A surface rich in aromatic and aliphatic side chains, bordered by lysines and arginines, poses a double problem: a binder must bury the oily groups while leaving the charges solvated or paired. Such a site was the subject here, on a bacterial methyltransferase type 11 domain-containing protein.

The target sequence was: MSKKSKNELPLLLDLGCGNNKYKTNDYKVIGVDLSKKSDADLFISAFDLPLEDESVDYVYSRHFIEHFDIKNIEKLFSEIFRLLKTGATFEVIVPHVTCISAFQDPTHQSFFTRNSFFKLQYLGFKVIETKFHWFKKPYNGRFSFLVKSIDYFLNRYIFLERFSTLFGGIYEIRCLMKKNLSMLDSSFTPGKNLNN

The starting design, a helical minibinder, was: SKSLADQFADLVENSEDPEDFMEFFRENRDEDNMYDVFKEFFDKSGASDFLRDMFGIDDDDDLEVDRRRLITLLYFMFLAAKAEQ

Co-folded model of the target and the binder:
């Protein structure tokens, strides 16, 4: 695949990027984080970004939305909905509620299971894929196929989610959603606060 | 006449398809001691280096907890496969 000019590439927005801004040759990446010490390109709030409606091809967020309560998650998803092109992808990765690491950071306000993302579809997004990660990092050594097979089976037998504390809890969950106007609840107005 | 733990070790070393693990579980669905088979596998296979790499080495008590969690996960996978028939 030939490398495109950054100006010709589709736009990916990395919300709450910290010091691990998303790396790819397939998108122009704009990192957003309030911290001036981060790898972000914009040091501003993700709740009101200086970007045009339907100008963004992909939104990525890893270990970010769990820091907000439901009212602020609704506001954040409303802004993401405004920014995304119709049918474009919103990828979100959060700690899973079954792993103790989800509770070790006292700034976490929201806690997620797989079904939590289906419950959020009223914000204008359709869940396309969910994936559990039991291991905290990839493994490329001698047992790599065992590690891959464990991941495969955990995601084949999703009912194991409810028993996962017996084997240490699921570390994180990845969800792919697409902007989908038909999912939007008639009482929710994208781009505005839901509470009047 | 390899032990089940040695058969599982061969599978881990040589498999290219996750479904080979499913086949192993189905073929051994009547095994009453599969938890101990997984335990024996980790004891024999030099898996301690793998566990240290994946879970860290700062505390041996933490490594043993992570080992038991992984064995328990494998056992639940066996039970899930067994229930599928």
């Amino acid at each position: 695949m030939s490398k495109k000019s950054k100006n010709e590439l589709p736009l990916l927005l990395d919300l709450g990027c910290g010091n691990n801004k998303y790396k790819t040759n397939d998108y122009k990446v704009i990192g957003v984080d309030l911290s001036k010490k981060s790898d972000a390109d914009l040091f501003i709030s993700a709740f009101d970004l200086p970007l045009e409606d339907e100008s963004v091809d992909y939104v990525y967020s890893r270990h970010f939305i769990e820091h907000f309560d439901i009212k602020n998650i609704e506001k954040l998803f409303s802004e993401i909905f405004r920014l995304l092109k119709t049918g474009a992808t919103f990828e979100v990765i959060v700690p899973h509620v079954t792993c103790i690491s989800a509770f070790q950071d006292p700034t976490h306000q929201s806690f997620f299971t797989r079904n939590s993302f289906f419950k959020l579809q009223y914000l204008g997004f359709k869940v396309i894929e969910t994936k559990f990660h039991w291991f905290k990092k990839p493994y490329n050594g001698r047992f790599s196929f065992l590690v891959k097979s464990i991941d495969y089976f955990l995601n084949r037998y999703i009912f194991l989610e409810r028993f996962s504390t017996l084997f240490g809890g699921i570390y994180e969950i990845r969800c792919l959603m697409k902007k989908n106007l038909s999912m939007l609840d008639s009482s929710f107005t994208p781009g505005k606060n839901l509470n009047n | 006449s390899k032990s089940l733990a040695d058969q599982f070790a061969d599978l881990v070393e040589n498999s290219e398809d996750p479904e080979d693990f499913m086949e192993f579980f189905r073929e051994n669905r009547d095994e009453d001691n599969m938890y101990d088979v997984f335990k024996e596998f980790f004891d024999k296979s030099g898996a301690s280096d793998f566990l240290r790499d994946m879970f860290g080495i700062d505390d041996d008590d933490d490594l043993e907890v992570d080992r038991r969690r992984l064995i328990t996960l494998l056992y639940f996978m066996f039970l899930a496969a067994k229930a599928e028939q």

All structures were computed, as were the effects on binding; nothing was measured. Each variant was built on the template, the best design up to that point. The binder had 85 residues, so every residue numbered above 100 belongs to the target.

## Variant 1: positions 17, 80 and 84

The first variant had tryptophan in place of Asp17, tyrosine in place of Ala80 and aspartate in place of Glu84. Asp17 had grazed the target's Phe145, Ala80 had rested against Tyr157, and Glu84 had bonded to Arg156 and Tyr157.

These changes were predicted to render the binder far less potent at binding the target. The binder shifted, Trp17 reaching Phe145, Leu146 and Ser149, and Tyr80 meeting Phe153 and Phe159, while Asp84 lost the polar bonds. The added bulk may have displaced a fit that was already close.

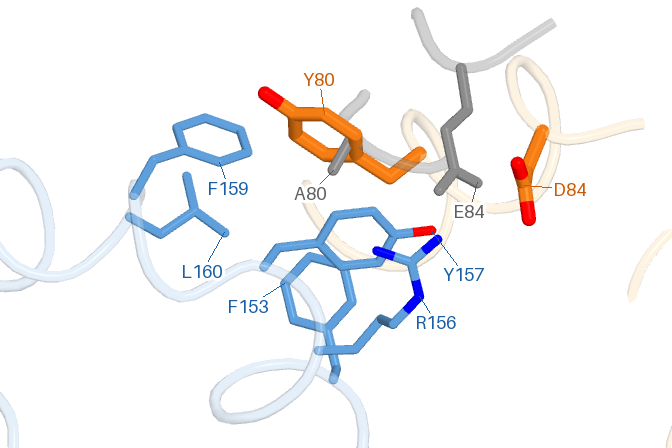
Tyrosine in place of Ala80 and aspartate in place of Glu84 near the target's Phe153, Arg156, Tyr157 and Phe159, with old side chains gray, new ones orange and target residues blue. In every panel, a dashed line is a polar contact in that particular model; only those that persist from model to model count as bonds in the text.

## Variant 2: positions 8, 15 and 50

Leucine went in place of Phe8, tryptophan in place of Ser15 and isoleucine in place of Phe50. Phe8 had brushed the target's Leu146, Ser15 had touched Phe145, and Phe50, in helix 4, had lain against Tyr139, Phe143 and Val147.

The predicted effect was weaker binding. Leu8 lost touch with the target, Trp15 found no new partner, and Ile50 kept the old contacts and added Leu146. These contacts did not readily explain the decline.

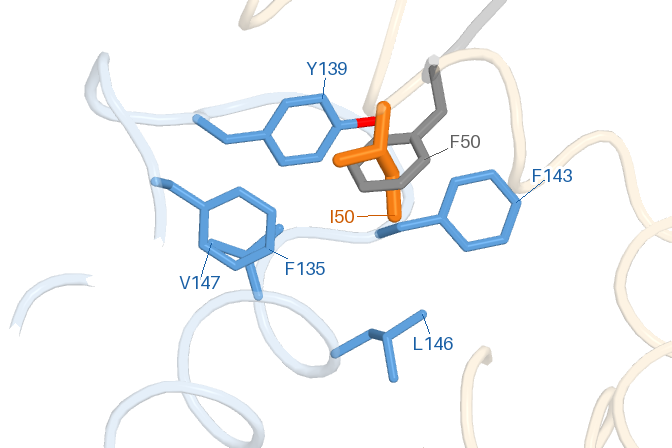
Isoleucine in place of Phe50 beside the target's Tyr139, Phe143, Leu146 and Val147.

## Variant 3: positions 17 and 76

This variant carried leucine in place of the loop residue Asp17 and aspartate in place of Phe76. The ring of Phe76, in helix 5, had nestled among the target's Leu160, Phe163, Leu166 and Phe167.

Relative to the template, the pair seemed in the model to disfavor complex formation. Leu17 still only skimmed Phe145, and Asp76 kept just a faint contact with Phe167. A short carboxylate is costly to bury and covers little nonpolar surface, making Asp76 the likelier cause.

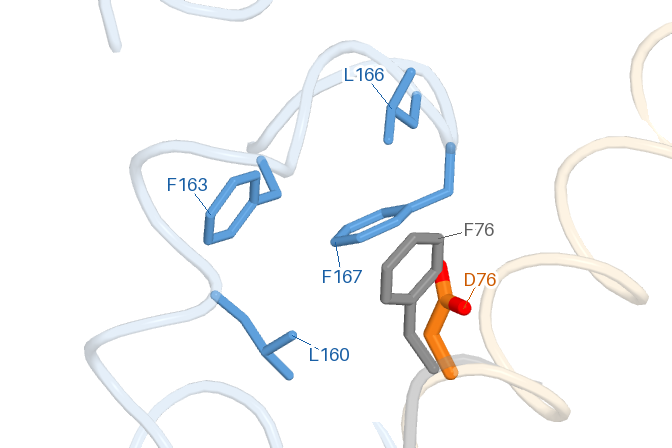
Aspartate in place of Phe76 facing the target's Leu160, Phe163, Leu166 and Phe167.

## Variant 4: positions 8 and 12

Helix 1 received histidine in place of Phe8 and alanine in place of Val12. Phe8 had lain at the edge of the target's Leu146, and Val12 against Phe143 and Leu146.

The changes rendered the binder less potent in the prediction. His8 made no lasting contact, while Ala12 kept its partners with a smaller side chain. Both variants that replaced Phe8 had declined, so its ring may have supported the binder's own fold, though it was never changed alone.

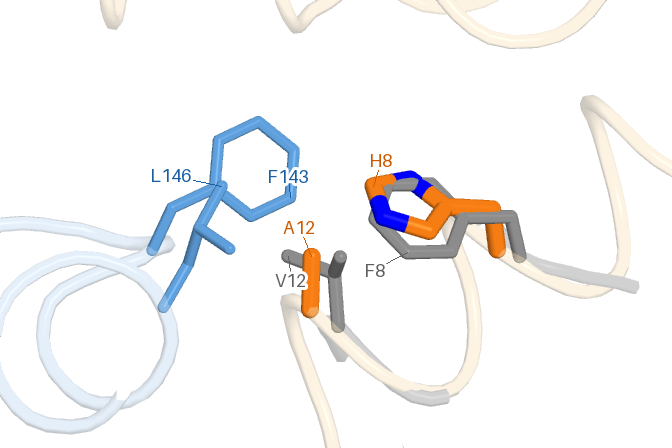
Alanine in place of Val12 and histidine in place of Phe8 near the target's Phe143 and Leu146.

## Variant 5: positions 15 and 21

Next came glycine in place of Ser15 and leucine in place of Phe21. Both old residues had touched the target's Phe145, and Phe21, in helix 2, had also covered Leu146, Ser149 and Phe153.

Binding was expected to be neither stronger nor weaker. Leu21 retained only Phe145, which Gly15 scarcely reached. New contacts, from Leu11 to Phe145 and from Glu16 and Pro18 to Lys148, may have compensated.

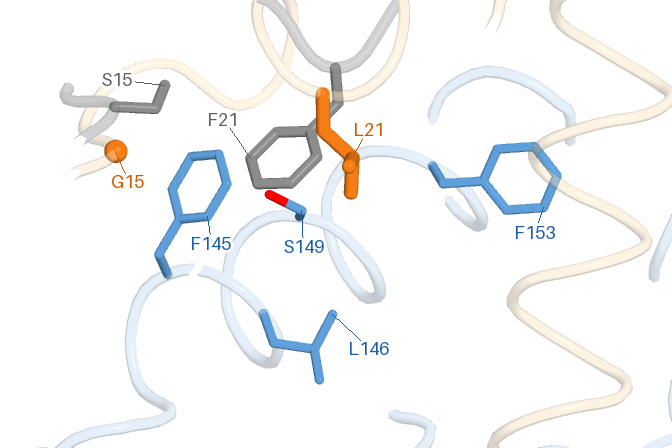
Leucine in place of Phe21 and glycine in place of Ser15 near the target's Phe145, Leu146, Ser149 and Phe153.

## Variant 6: positions 50, 55 and 70

Leucine was put in place of both Phe50 and Phe55, and arginine in place of Leu70. Phe50 had covered the target's Tyr139, Phe143 and Val147. Phe55 and Leu70 had shared Trp134, with Phe55 also meeting Phe135.

The combination appeared to disfavor the modelled complex strongly. Leu50 held only Phe143, Leu55 lost steady contact, and Arg70 lay against Trp134. Thinning the cover on this aromatic loop while introducing a charge probably accounted for the loss.

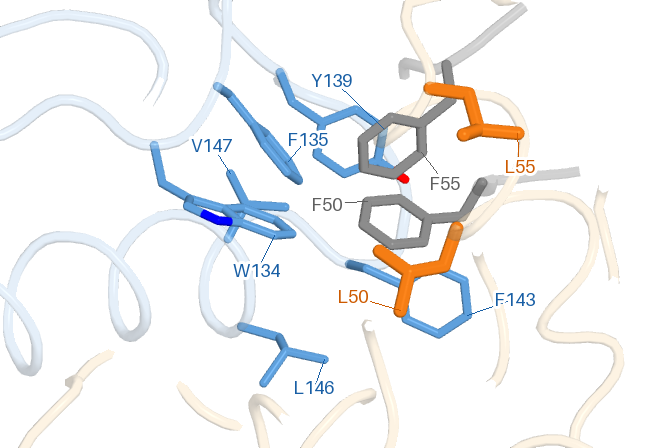
Leucine in place of Phe50 and Phe55 beside the target's Trp134, Phe135, Tyr139 and Phe143.

## Variant 7: positions 19 and 50

Leucine in place of Phe50 returned, now with methionine in place of Glu19. Glu19 had formed a hydrogen bond to the target's Tyr152 and a salt bridge with Arg156.

The binder was predicted to be neither more nor less potent. Met19 gave up those bonds, while Leu50 contacted Tyr139 and Phe143. Since leucine was tolerated here, the previous variant's loss more probably involved position 55 or 70.

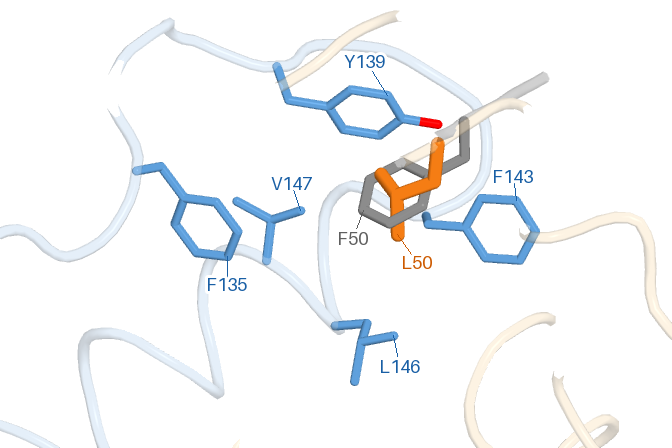
Leucine in place of Phe50 near the target's Tyr139, Phe143 and Val147.

## Variant 8: positions 50, 69 and 84

This variant combined tryptophan in place of Phe50, glutamine in place of Arg69 and aspartate in place of Glu84. Phe50 had faced the target's Phe143 patch, Arg69 had touched Phe167 and Gly168, and Glu84 had engaged Arg156 and Tyr157.

The computed effect on binding was negligible. Trp50 contacted only Phe143, while Gln69 and Asp84 preserved their predecessors' interactions. The shorter acid could therefore reach Arg156, suggesting that its lost bonds in variant 1 reflected the shifted pose.

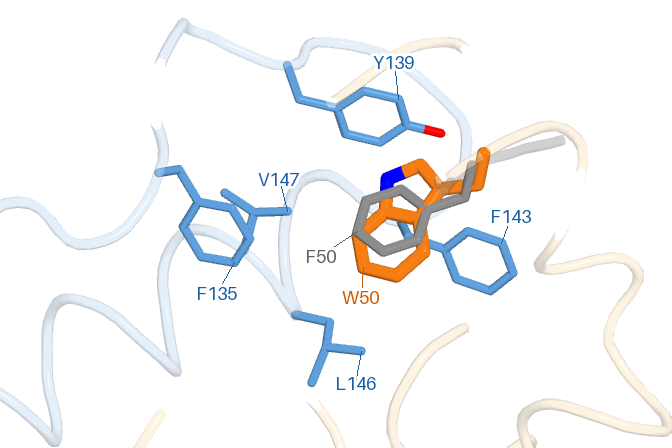
Tryptophan in place of Phe50 near the target's Tyr139, Phe143 and Val147.

## Variant 9: positions 70, 74 and 84

The changes were phenylalanine in place of Leu70, valine in place of Leu74 and glutamine in place of Glu84. The leucines, both in helix 5, had touched the target's Trp134 and Ile150 respectively, and Glu84 had paired with Arg156.

Complex formation was predicted to be much less favorable. Phe70 met Leu146 instead of Trp134, Val74 fell out of contact, and Gln84 lay against Tyr157 without polar bonds. Either the altered core packing or the missing charge could have been responsible.

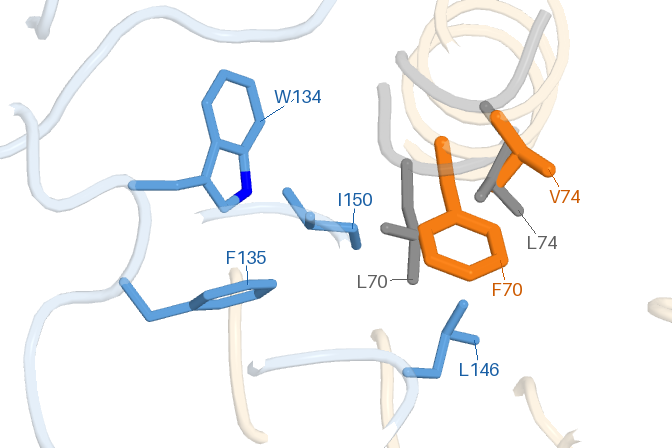
Phenylalanine in place of Leu70 and valine in place of Leu74 near the target's Trp134, Leu146 and Ile150.

## Variant 10: positions 17 and 22

Methionine went in place of Asp17, and glutamate in place of Met22. Asp17 had been marginal to the target's Phe145, whereas Met22, in helix 2, had leaned on Phe153 and Tyr157.

The pair rendered the binder more potent in the prediction, and both changes entered the template. Met17 remained marginal. Glu22 kept the methionine's contacts and took over Glu19's bonds to Tyr152 and Arg156, adding a hydrogen bond to Tyr157. Glutamate plausibly suited this boundary because its methylenes could lie on the rings while its carboxylate reached polar groups, although its effect was not isolated.

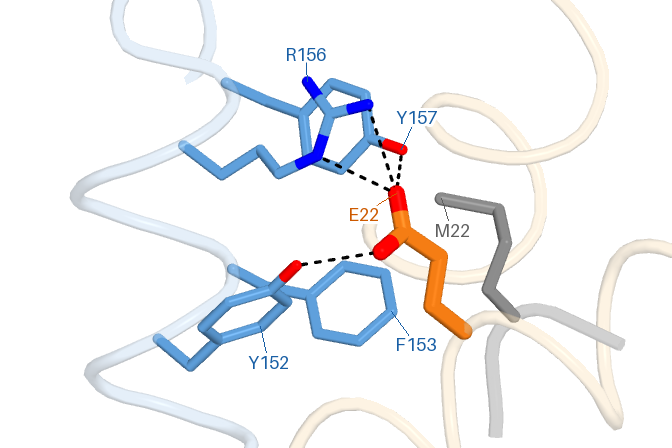
Glutamate in place of Met22 among the target's Tyr152, Phe153, Arg156 and Tyr157.

## Variant 11: positions 13 and 70

The new template received glutamine in place of Glu13 and arginine in place of Leu70. Glu13 had formed a salt bridge with the target's Arg142, and Leu70 had adjoined Trp134.

Binding was expected to be far weaker. The binder could not be placed reliably, so no new contacts could be assigned. Every variant replacing Leu70 had fared very poorly, suggesting a need for a compact aliphatic group there, but losing the acid at position 13 may also have mattered.

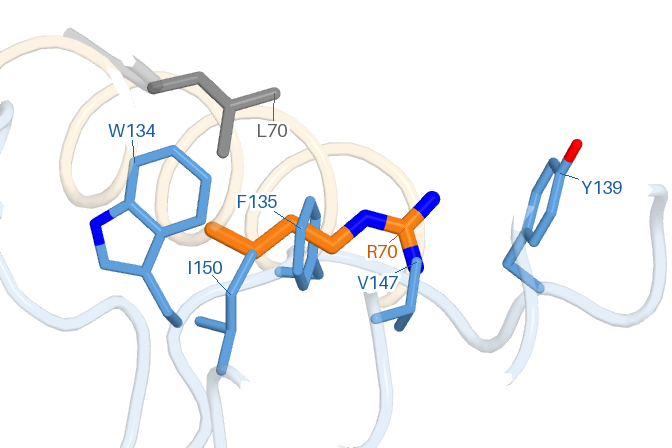
Arginine in place of Leu70, overlaid on the template's pose, near the target's Trp134, Phe135 and Ile150.

## Variant 12: positions 22 and 26

Helix 2 took proline in place of Glu22 and lysine in place of Arg26. Glu22 had bonded to the target's Tyr152, Arg156 and Tyr157, while Arg26 had no consistent partner.

Relative to the template, these changes seemed to disfavor the computed complex sharply. Pro22 touched Tyr152 and Phe153 without polar bonds, and Lys26 sat near the similarly charged Arg156. Proline removed the carboxylate and may also have distorted the helix, since it lacks a backbone amide hydrogen.

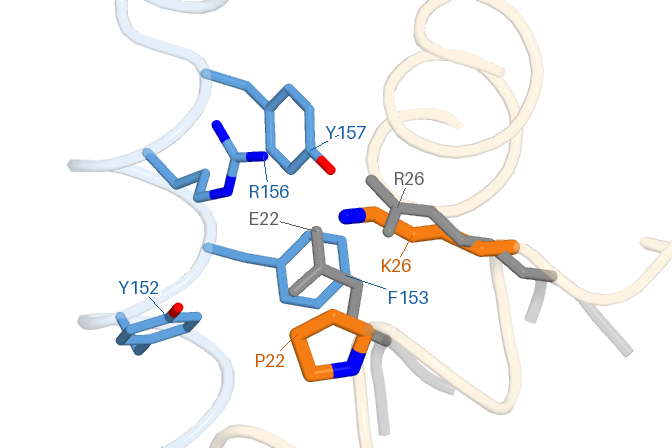
Proline in place of Glu22 and lysine in place of Arg26 near the target's Tyr152, Arg156 and Tyr157.

## Variant 13: positions 45, 57 and 73

This variant had alanine in place of Ser45, tyrosine in place of Ile57 and phenylalanine in place of Leu73. Ser45 and Ile57 had merely brushed the target's Phe143 and Lys137, respectively. Leu73, in helix 5, had sat among Trp134, Ile150 and Phe167.

The predicted potency of binding fell steeply. Ala45 stayed peripheral, Tyr57 found no partner, and Phe73 exchanged Trp134 for Leu154. Nearby Thr72 and Ala80 lost contacts, so the larger ring may have unseated helix 5.

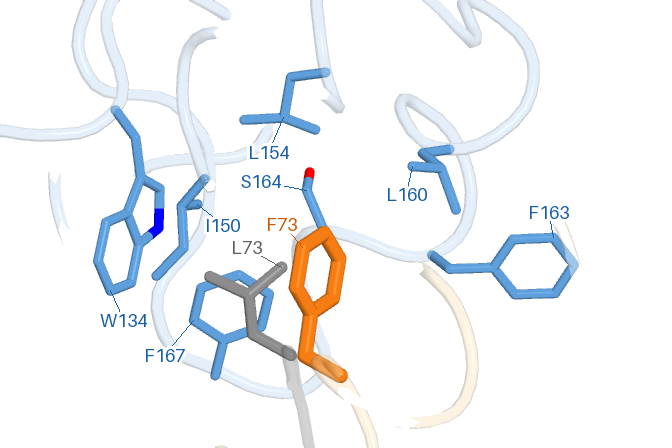
Phenylalanine in place of Leu73 among the target's Trp134, Ile150, Leu154 and Phe167.

## Variant 14: positions 16, 17 and 21

Lysine went in place of Glu16, threonine in place of Met17 and methionine in place of Phe21. The two loop residues had skimmed the target's Phe145, and Phe21 had covered Phe145, Leu146 and Ser149.

The predicted effect was stronger binding, and this variant became the template. Lys16 and Thr17 stayed at the margin, while Met21 spanned Phe145, Ser149 and Phe153. Leu11, Phe42 and Ser45 gained contacts as Val12 lost its own. A flexible chain longer than the leucine tried earlier may have fitted better, but the loop changes could also have contributed.

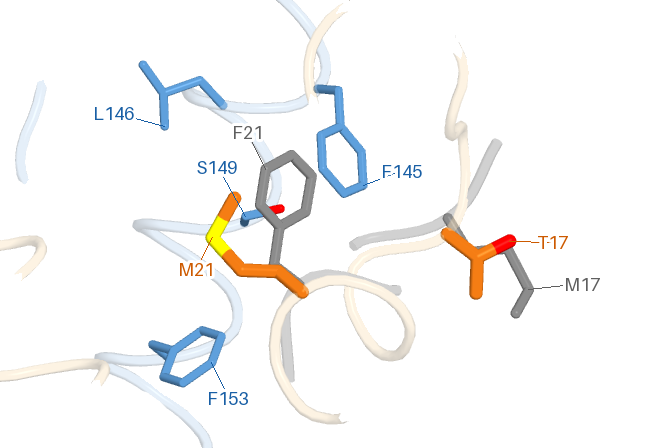
Methionine in place of Phe21 and threonine in place of Met17 near the target's Phe145, Ser149 and Phe153.

## Variant 15: positions 56 and 69

Aspartate was put in place of Gly56, and glutamine in place of Arg69. Gly56, in a loop, had just reached the target's Lys136, and Arg69 had touched Phe167 and Gly168.

The changes seemed to leave predicted complex formation unaffected and were not carried forward. Gln69 again kept the same partners, and Asp56 formed salt bridges with Lys136 and Lys137. Exposed ion pairs compete with water, which may explain why these brought no evident gain.

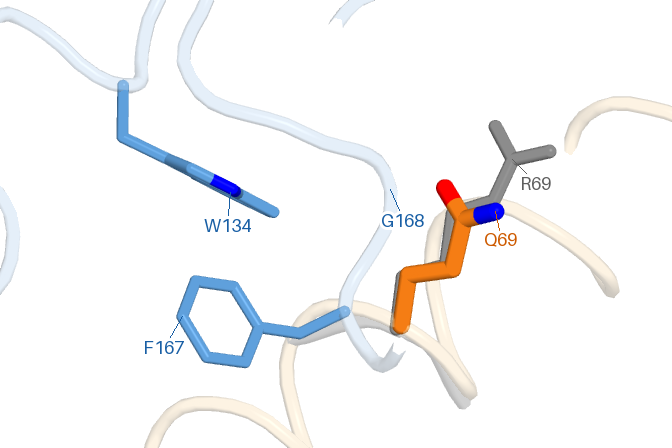
Glutamine in place of Arg69 near the target's Trp134, Phe167 and Gly168.

## What the predictions favored

The best design was variant 14, which differed from the start by Lys16, Thr17, Met21 and Glu22 and had a confidently predicted interface.

Its sequence was: SKSLADQFADLVENSKTPEDMEEFFRENRDEDNMYDVFKEFFDKSGASDFLRDMFGIDDDDDLEVDRRRLITLLYFMFLAAKAEQ

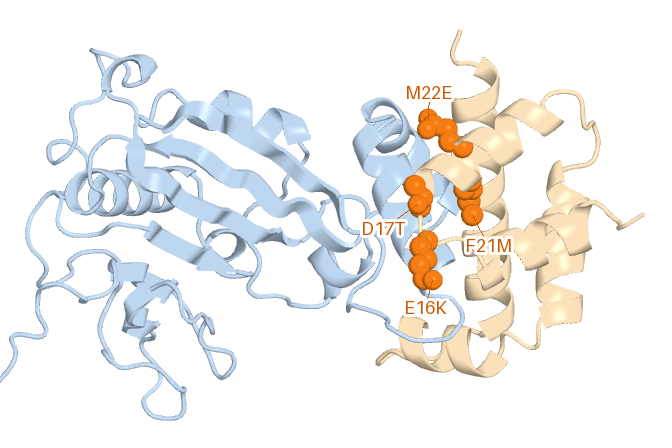
The final complex, with the target pale blue, the binder pale orange and the side chains that differ from the start as orange spheres.

The predictions favored a closely fitted hydrophobic center. On the binder, this meant leucines at 70, 73 and 74 facing the target's Trp134, Leu146 and Ile150, Phe55 against Trp134 and Phe135, Phe76 in the patch around Phe163 and Phe167, and a small residue at 80. Methionine suited position 21, while position 50 accepted several large hydrophobic side chains and position 69 needed no charge.

At the rim, they favored glutamate at 22 and an acid at 84, both engaging the target's Arg156 and Tyr157, with Glu13 retained opposite Arg142. Extra salt bridges to the lysine loop brought no predicted benefit. Because changes were always made in groups, each assignment remained an inference, but the predictions argued against charge at 70 or 76, bulkier rings at 70, 73 or 80, proline at 22, and replacing Phe8.